# Fitting a minibinder to a polyketide cyclase

The binder covers a surface of the Gryllotalpicola polyketide cyclase where a helix, neighboring loops and a few strand residues meet. It is a minibinder of 63 residues, and at the start it faces this surface mainly with its third helix.

Target sequence: MPTTFGSFAIERTVPASPARVFACFADDTEKRAWFTGPDGFVEKAPRTFDFRVGGDEFNSVGTPDGPAHVFRAHYYDIVENERIVYAYEMYDGETRSSVSVATIEIAPVGDETKLTITESGVFFGDPAEADGRRHGTILLVNVIVAYLAGELVR

Starting binder sequence: DSEEEEERAFRELLEFLENNPPTDEEMDRAFREFLERVSSPRVRARAELAVAFFLFHGVPLPR

The two are predicted to dock like this:
Amino acid sequence: MPTTFGSFAIERTVPASPARVFACFADDTEKRAWFTGPDGFVEKAPRTFDFRVGGDEFNSVGTPDGPAHVFRAHYYDIVENERIVYAYEMYDGETRSSVSVATIEIAPVGDETKLTITESGVFFGDPAEADGRRHGTILLVNVIVAYLAGELVR
Amino acid sequence: DSEEEEERAFRELLEFLENNPPTDEEMDRAFREFLERVSSPRVRARAELAVAFFLFHGVPLPR
Repeated sequence: MPTTFGSFAIERTVPASPARVFACFADDTEKRAWFTGPDGFVEKAPRTFDFRVGGDEFNSVGTPDGPAHVFRAHYYDIVENERIVYAYEMYDGETRSSVSVATIEIAPVGDETKLTITESGVFFGDPAEADGRRHGTILLVNVIVAYLAGELVR
Repeated sequence: DSEEEEERAFRELLEFLENNPPTDEEMDRAFREFLERVSSPRVRARAELAVAFFLFHGVPLPR
């Protein structure tokens, strides 16, 4: 079965300081607020969030009766308030669906932030998942902006 | 007032999709059309979180 390669870059001016934007990715409590399953999804295995070079992140969520949807990442480069580089795998149950490398870049624009997310990956299943990852990431940035504005209420 | 109506509309959309399972394309169109009409920032954020999760993970909506 052939694999599908996908890559994208998303750039967004975010109305928050670089430190506030960086914390959305660096702080476990903040990341949990926006990078989580929708209503009705529960944690299927214990979460790990070790935000340091060489550290790992693990997130497993699903409906109570459904399969686990797993995000497993490893951090390669971190420059406070400026850059995060990590690789990650996605699983649907025990089946690995993709492997990706992502770079988050944070730069000041006045009192605001230019947030750039660059990613490439390989997808082992449905070719449409590559475009879904891109669109899903765009929406995640919208969710982060809403979180920073105090508008992500559960 | 309109926020409460939009929250209810979102819940009803999810219930409708659960009870009348669409193709993946129909589901994506329904969410996209809903997001185009939403005025409440809070309802938009919750809807975008849900759609982002499904698109990011490649997951169909729960039944």

Nothing here has been assayed: the structures and all effects on binding are computed predictions. Each step makes one or more replacements in the baseline, the best binder so far.

## The loop-facing side of helix 3 and the tail

Would you tag the R42N variant as better, worse or a tie? The prediction is a tie, so the baseline stays. Binder Arg42 lies against target Glu151 and Val153, whereas Asn42 hydrogen-bonds to the Val153 backbone. One interaction may simply compensate for the other.

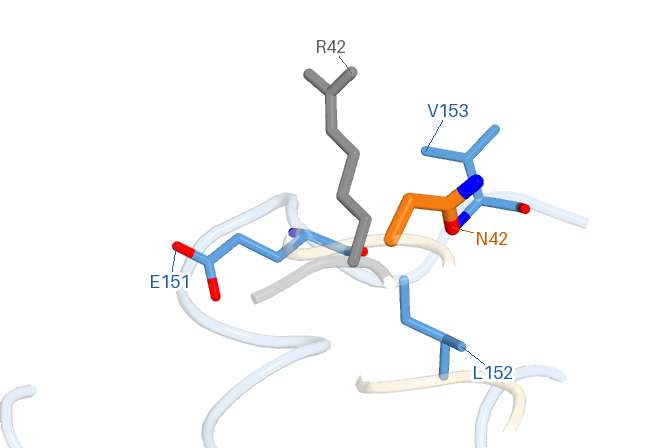
R42N beside target Glu151, Leu152 and Val153, with the old side chain gray, the new one orange and the target's residues blue. Only one of the repeated predictions is pictured each time, with dashes for its possible hydrogen bonds; the discussion ignores those that don't recur across predictions.

What would you expect F53L to do to the strength of binding, if anything? It is predicted to weaken it, and Phe53 stays. The binder's ring spans target Gly37, Pro38, Phe41, Val61 and His69. Leucine keeps Gly37 and Pro38 and finds Leu140, but misses the rest, while binder Leu49 loses part of its packing. The site seems to need a broader side chain.

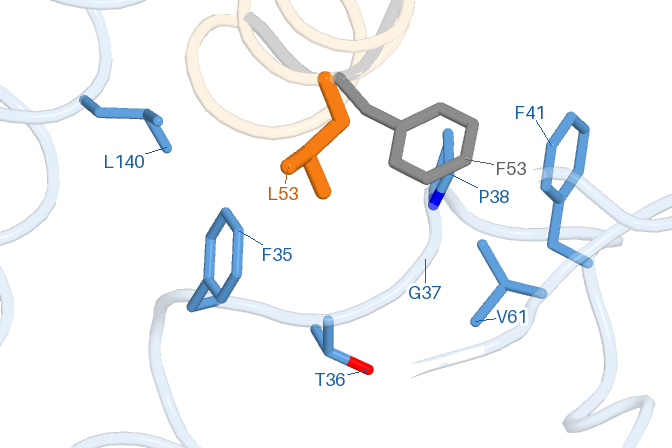
F53L among target Gly37, Pro38, Phe41, Val61 and Leu140.

Is V59S tolerated without loss of affinity? Yes, predicted affinity is about the same, and the baseline is unchanged. Val59, in the binder's tail, touches target His69, while serine finds no lasting partner. That contact appears dispensable, perhaps because binder Phe53 and His57 also cover His69.

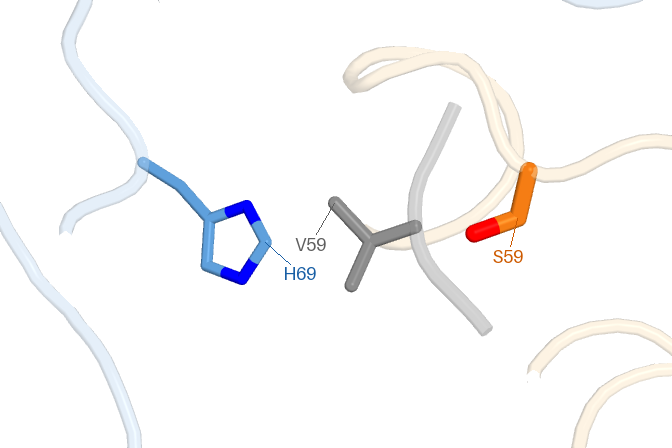
V59S next to target His69.

## Along helix 3

What is the verdict on A45V/F56I? The pair is predicted to be detrimental and is dropped. Binder Ile56 keeps the backbone hydrogen bond to target Arg133, but loses the ring's contacts with Phe35, Phe71, Tyr88 and Met90. Binder position 45 trades target Leu152 for Ala146. A short, branched side chain probably cannot fill the aromatic pocket around position 56, though either replacement could contribute.

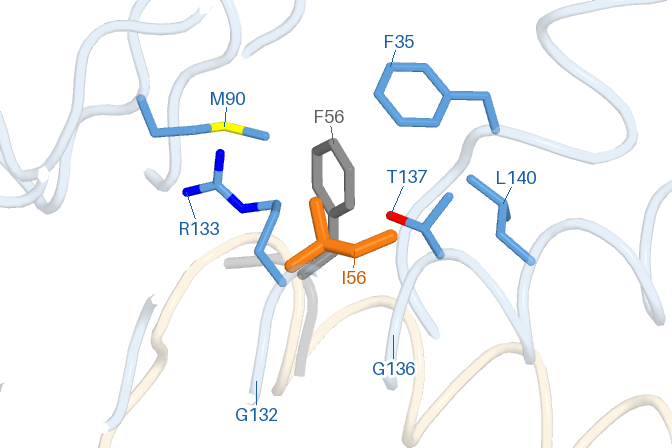
F56I with target Phe35, Met90, Arg133, Gly136 and Leu140.

Is P41N/L49F better, worse or level? It is computed to be worse, so neither is kept. Binder Asn41 adds a hydrogen bond to target Glu151. Binder Phe49 retains leucine's partners, target Thr36, Pro38, Val143 and Leu152, and adds Trp34 and Gly37. These gains do not explain the result: touching more residues need not mean fitting better.

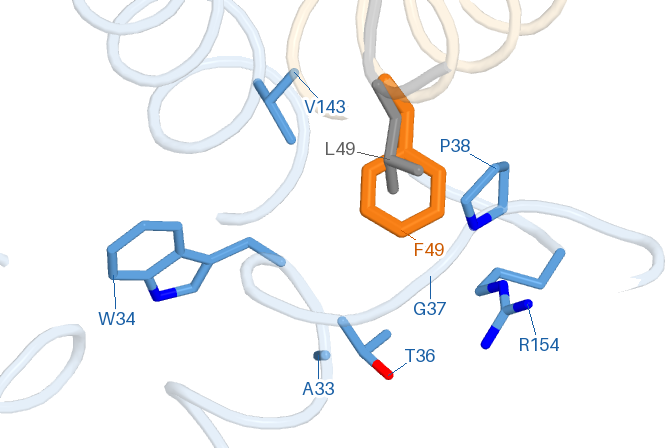
L49F with target Trp34, Thr36, Gly37, Pro38 and Val143.

## The flanks and the aromatic center

How might D24M/L61R affect binding? It is predicted to strengthen it, and both replacements enter the baseline. On binder helix 2, Asp24 has no stable partner, while Met24 grazes target Ala128, Gly132 and His135. Neither leucine nor arginine holds a contact at tail position 61. Elsewhere, binder Phe10 gains target Asp39 and helix 3 loses some packing. A flexible, nonpolar methionine may suit the target helix, but its effect is not isolated.

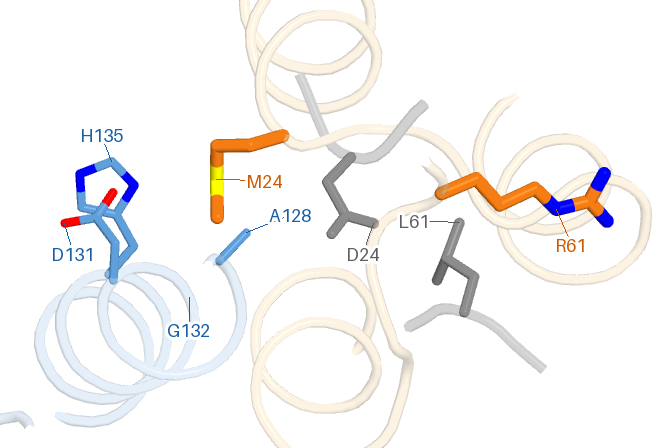
D24M/L61R, with the old binder laid onto the new pose, and target Ala128, Asp131, Gly132 and His135.

Can the binder take E18D/F53Q without losing affinity? No, the predicted loss is large, and the baseline stands. Binder Gln53 hydrogen-bonds to the target Thr36 backbone but abandons Gly37, Phe41, Val61 and His69. Shortening binder Glu18 also ends its faint contact with target Asp39 and Phe41. A polar amide is plausibly a poor substitute for the ring, although E18D may share the blame.

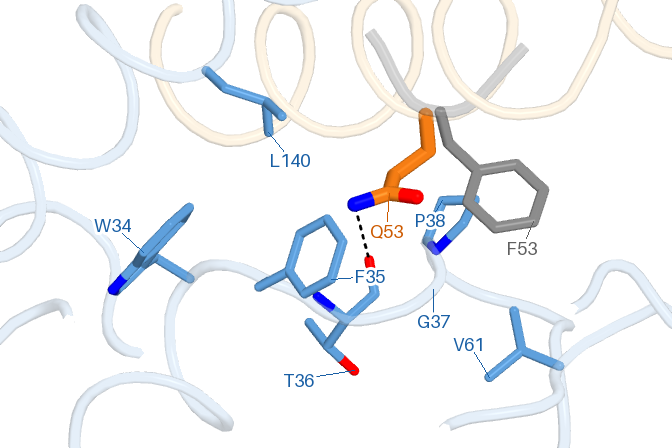
F53Q with target Thr36, Gly37, Pro38 and Val61.

How should P41A/F53W be judged? It is neutral in the prediction and is not carried forward. Binder Ala41 still meets target Glu151, and binder Trp53 reaches the same partners as phenylalanine, including target Phe41, Val61 and His69. A larger, mostly nonpolar ring appears acceptable here.

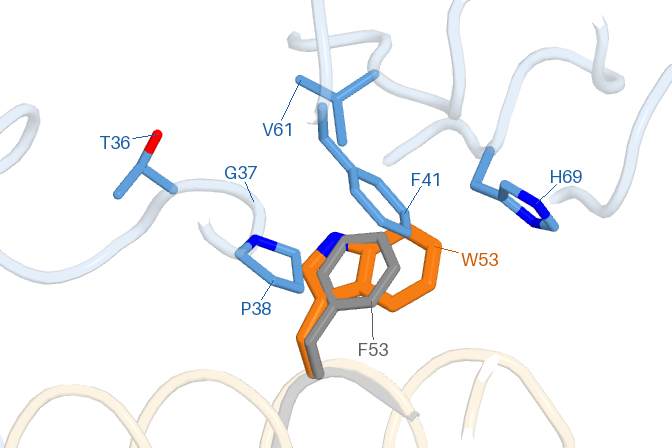
F53W among target Gly37, Pro38, Phe41, Val61 and His69.

Does L55F win, lose or tie? It is predicted to win, and it joins the baseline. Like leucine, binder Phe55 rests on target Gly132 and His135, but it reaches Leu139 in place of Gly136. Binder helix 2 also engages: Met24 settles against target Ala128 and Asp131, and Asp28 hydrogen-bonds to target His135. Glycines leave a helix face open, which probably suits a flat ring.

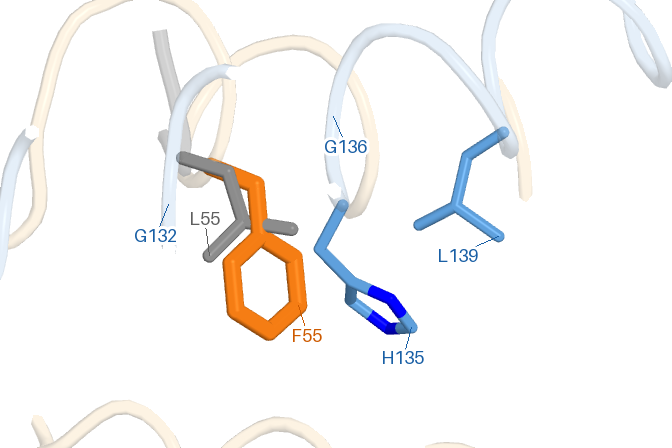
L55F against target Gly132, His135, Gly136 and Leu139.

What should L14N/R61Y do to binding strength? It is expected to weaken it, and the pair is discarded. On binder helix 1, Leu14 covers target Pro38 and Asp39, which asparagine no longer holds. In the tail, tyrosine loses Arg61's glancing contact with target Asp126. Uncovering the nonpolar proline is a plausible cost, but the replacements are not tested separately.

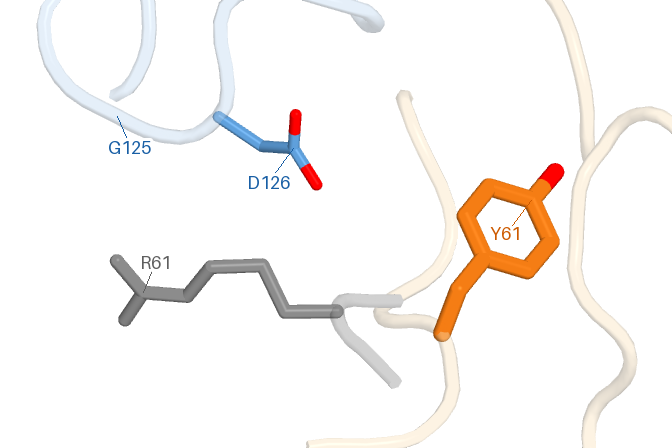
R61Y with target Gly125 and Asp126.

Does affinity survive F31A/L49K intact? No, modelled affinity falls, so the baseline remains. Binder Lys49 hydrogen-bonds to target Thr36 but leaves Pro38, and it brings a charge among Trp34, Val143 and Leu152, where shedding water may be costly. Binder position 31 has no regular target contact either way, yet trimming it could unsettle helix 2, whose Met24 loses target Ala128 and Asp131.

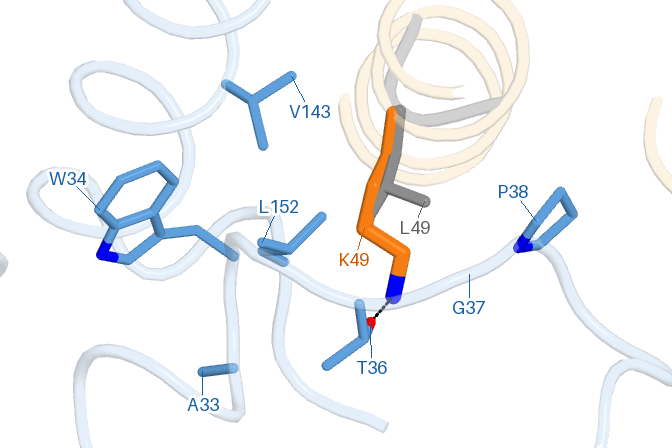
L49K among target Trp34, Thr36, Pro38, Val143 and Leu152.

What is the call on F10H/F55Y? The computed effect is neutral, and neither is adopted. Binder His10 meets target Asp39 just as phenylalanine does. Binder Tyr55 keeps target Gly132, His135 and Leu139 and adds Gly136, suggesting that this helix face has room for a hydroxyl.

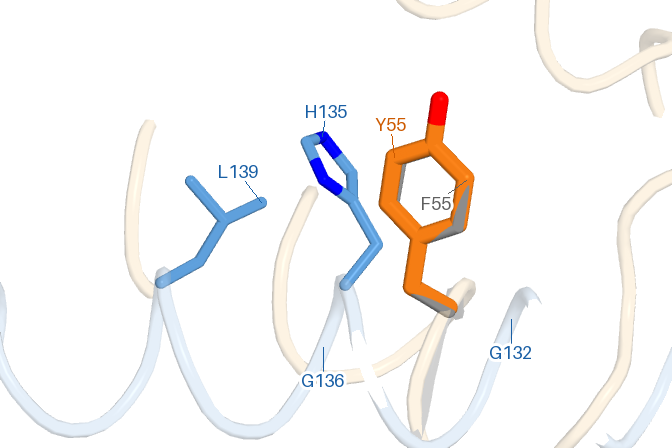
F55Y against target Gly132, His135, Gly136 and Leu139.

Would you rate L14I/F53Y better, worse or equal? It is predicted to be far worse and is rejected. Binder Ile14 loses leucine's hold on target Pro38 and Asp39, while Tyr53 keeps all of phenylalanine's partners. The contacts alone hardly explain so large a drop. The hydroxyl may be buried without a hydrogen-bond partner, or isoleucine's branching may fit helix 1 poorly, or both.

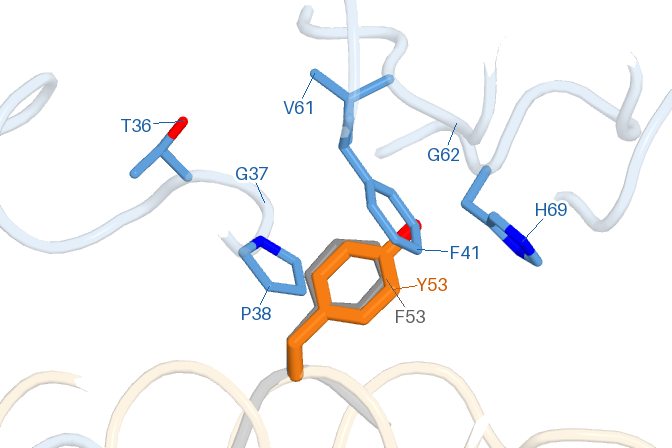
F53Y among target Gly37, Pro38, Phe41, Val61 and His69.

## The rim and the target helix

What effect, if any, would E18L/P41K have on binding? It is predicted to strengthen it, and the pair passes into the baseline. Binder Glu18 only skims target Asp39, Phe41 and Thr63; leucine sits against Phe41 and removes a negative charge near Asp39. Binder Lys41 keeps proline's contact with target Glu151 and adds a salt bridge. Both make chemical sense, and neither can claim sole credit.

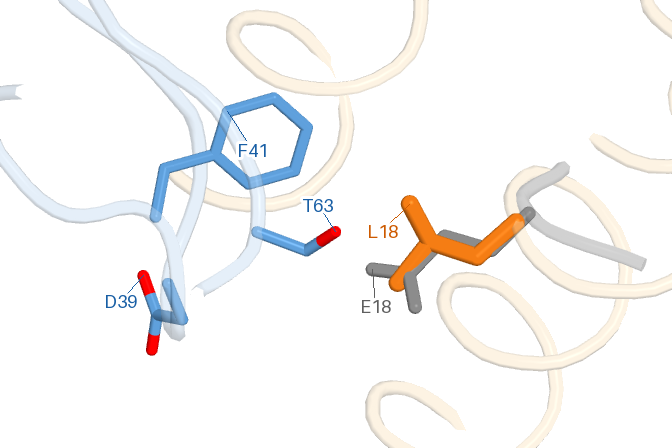
E18L near target Asp39, Phe41 and Thr63.

Is A52S accepted at no cost in affinity? No, predicted affinity drops, and alanine stays. The methyl of binder Ala52 nestles against target Leu139 and Leu140, while serine retains only Leu139. Even a small hydroxyl seems unwelcome on this nonpolar patch.

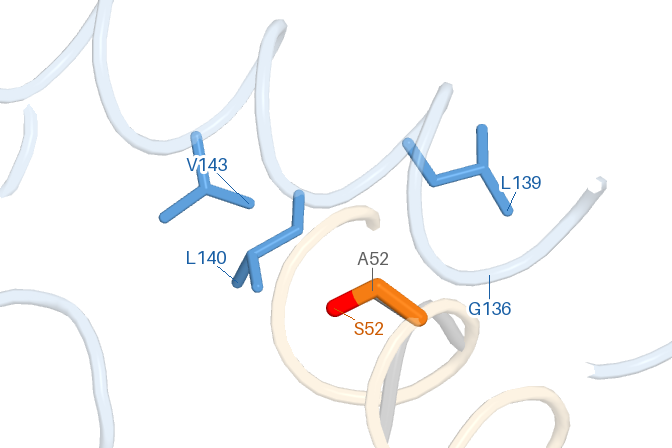
A52S with target Gly136, Leu139, Leu140 and Val143.

What verdict does D28M/V51I earn? It is computed to be detrimental, leaving the baseline as it is. Binder Met28 forfeits aspartate's hydrogen bond to target His135, whereas Ile51 keeps valine's contact with target Leu139. Binder helix 1 also loses target Pro38 and Asp39, and binder Arg46 approaches the like charge of target Arg154. The missing hydrogen bond is thus only one possible cause.

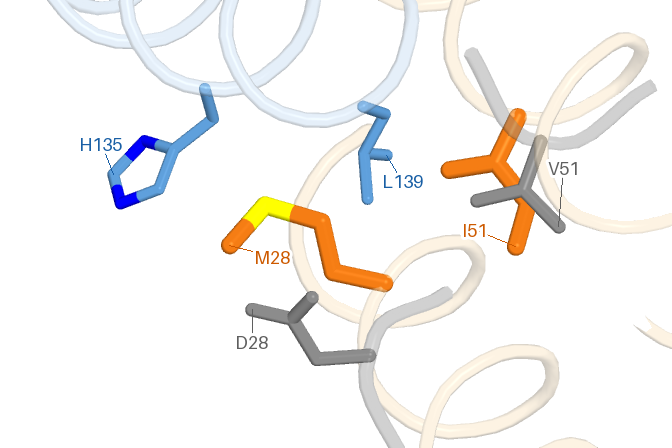
D28M/V51I with target His135 and Leu139.

## The whole interface

The best design carries E18L/D24M/P41K/L55F/L61R. It is predicted to be far better than the start, and its interface is modelled with confidence.

Final binder sequence: DSEEEEERAFRELLEFLLNNPPTMEEMDRAFREFLERVSSKRVRARAELAVAFFFFHGVPRPR

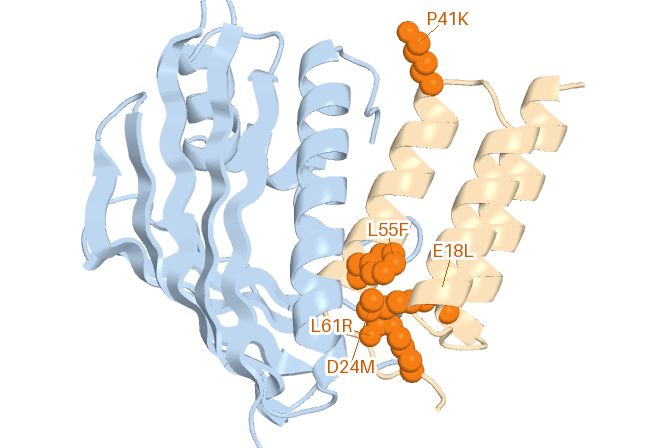
The final complex, with the target pale blue, the binder pale orange and the side chains that differ from the start as orange spheres.

The predictions favor a nonpolar face on binder helix 3. Position 53 wants phenylalanine, or perhaps tryptophan, to reach target Phe41, Val61 and His69. Position 55 wants an aromatic ring against the target helix, and position 52 prefers alanine to serine. Evidence from paired replacements also supports keeping binder Phe56 in its aromatic pocket and Leu49 beside target Val143 and Leu152.

Around this center, the favored binder has leucines at 14 and 18 over target Pro38 and Phe41, methionine at 24 on the target helix, aspartate at 28 for target His135, and lysine at 41 for target Glu151, though none is tested alone. Binder positions 42 and 59 appear more forgiving. The predictions argue against shrinking the central rings, putting polar groups at 49 or 52, or placing an amide or hydroxyl at 53, even where a new hydrogen bond is on offer.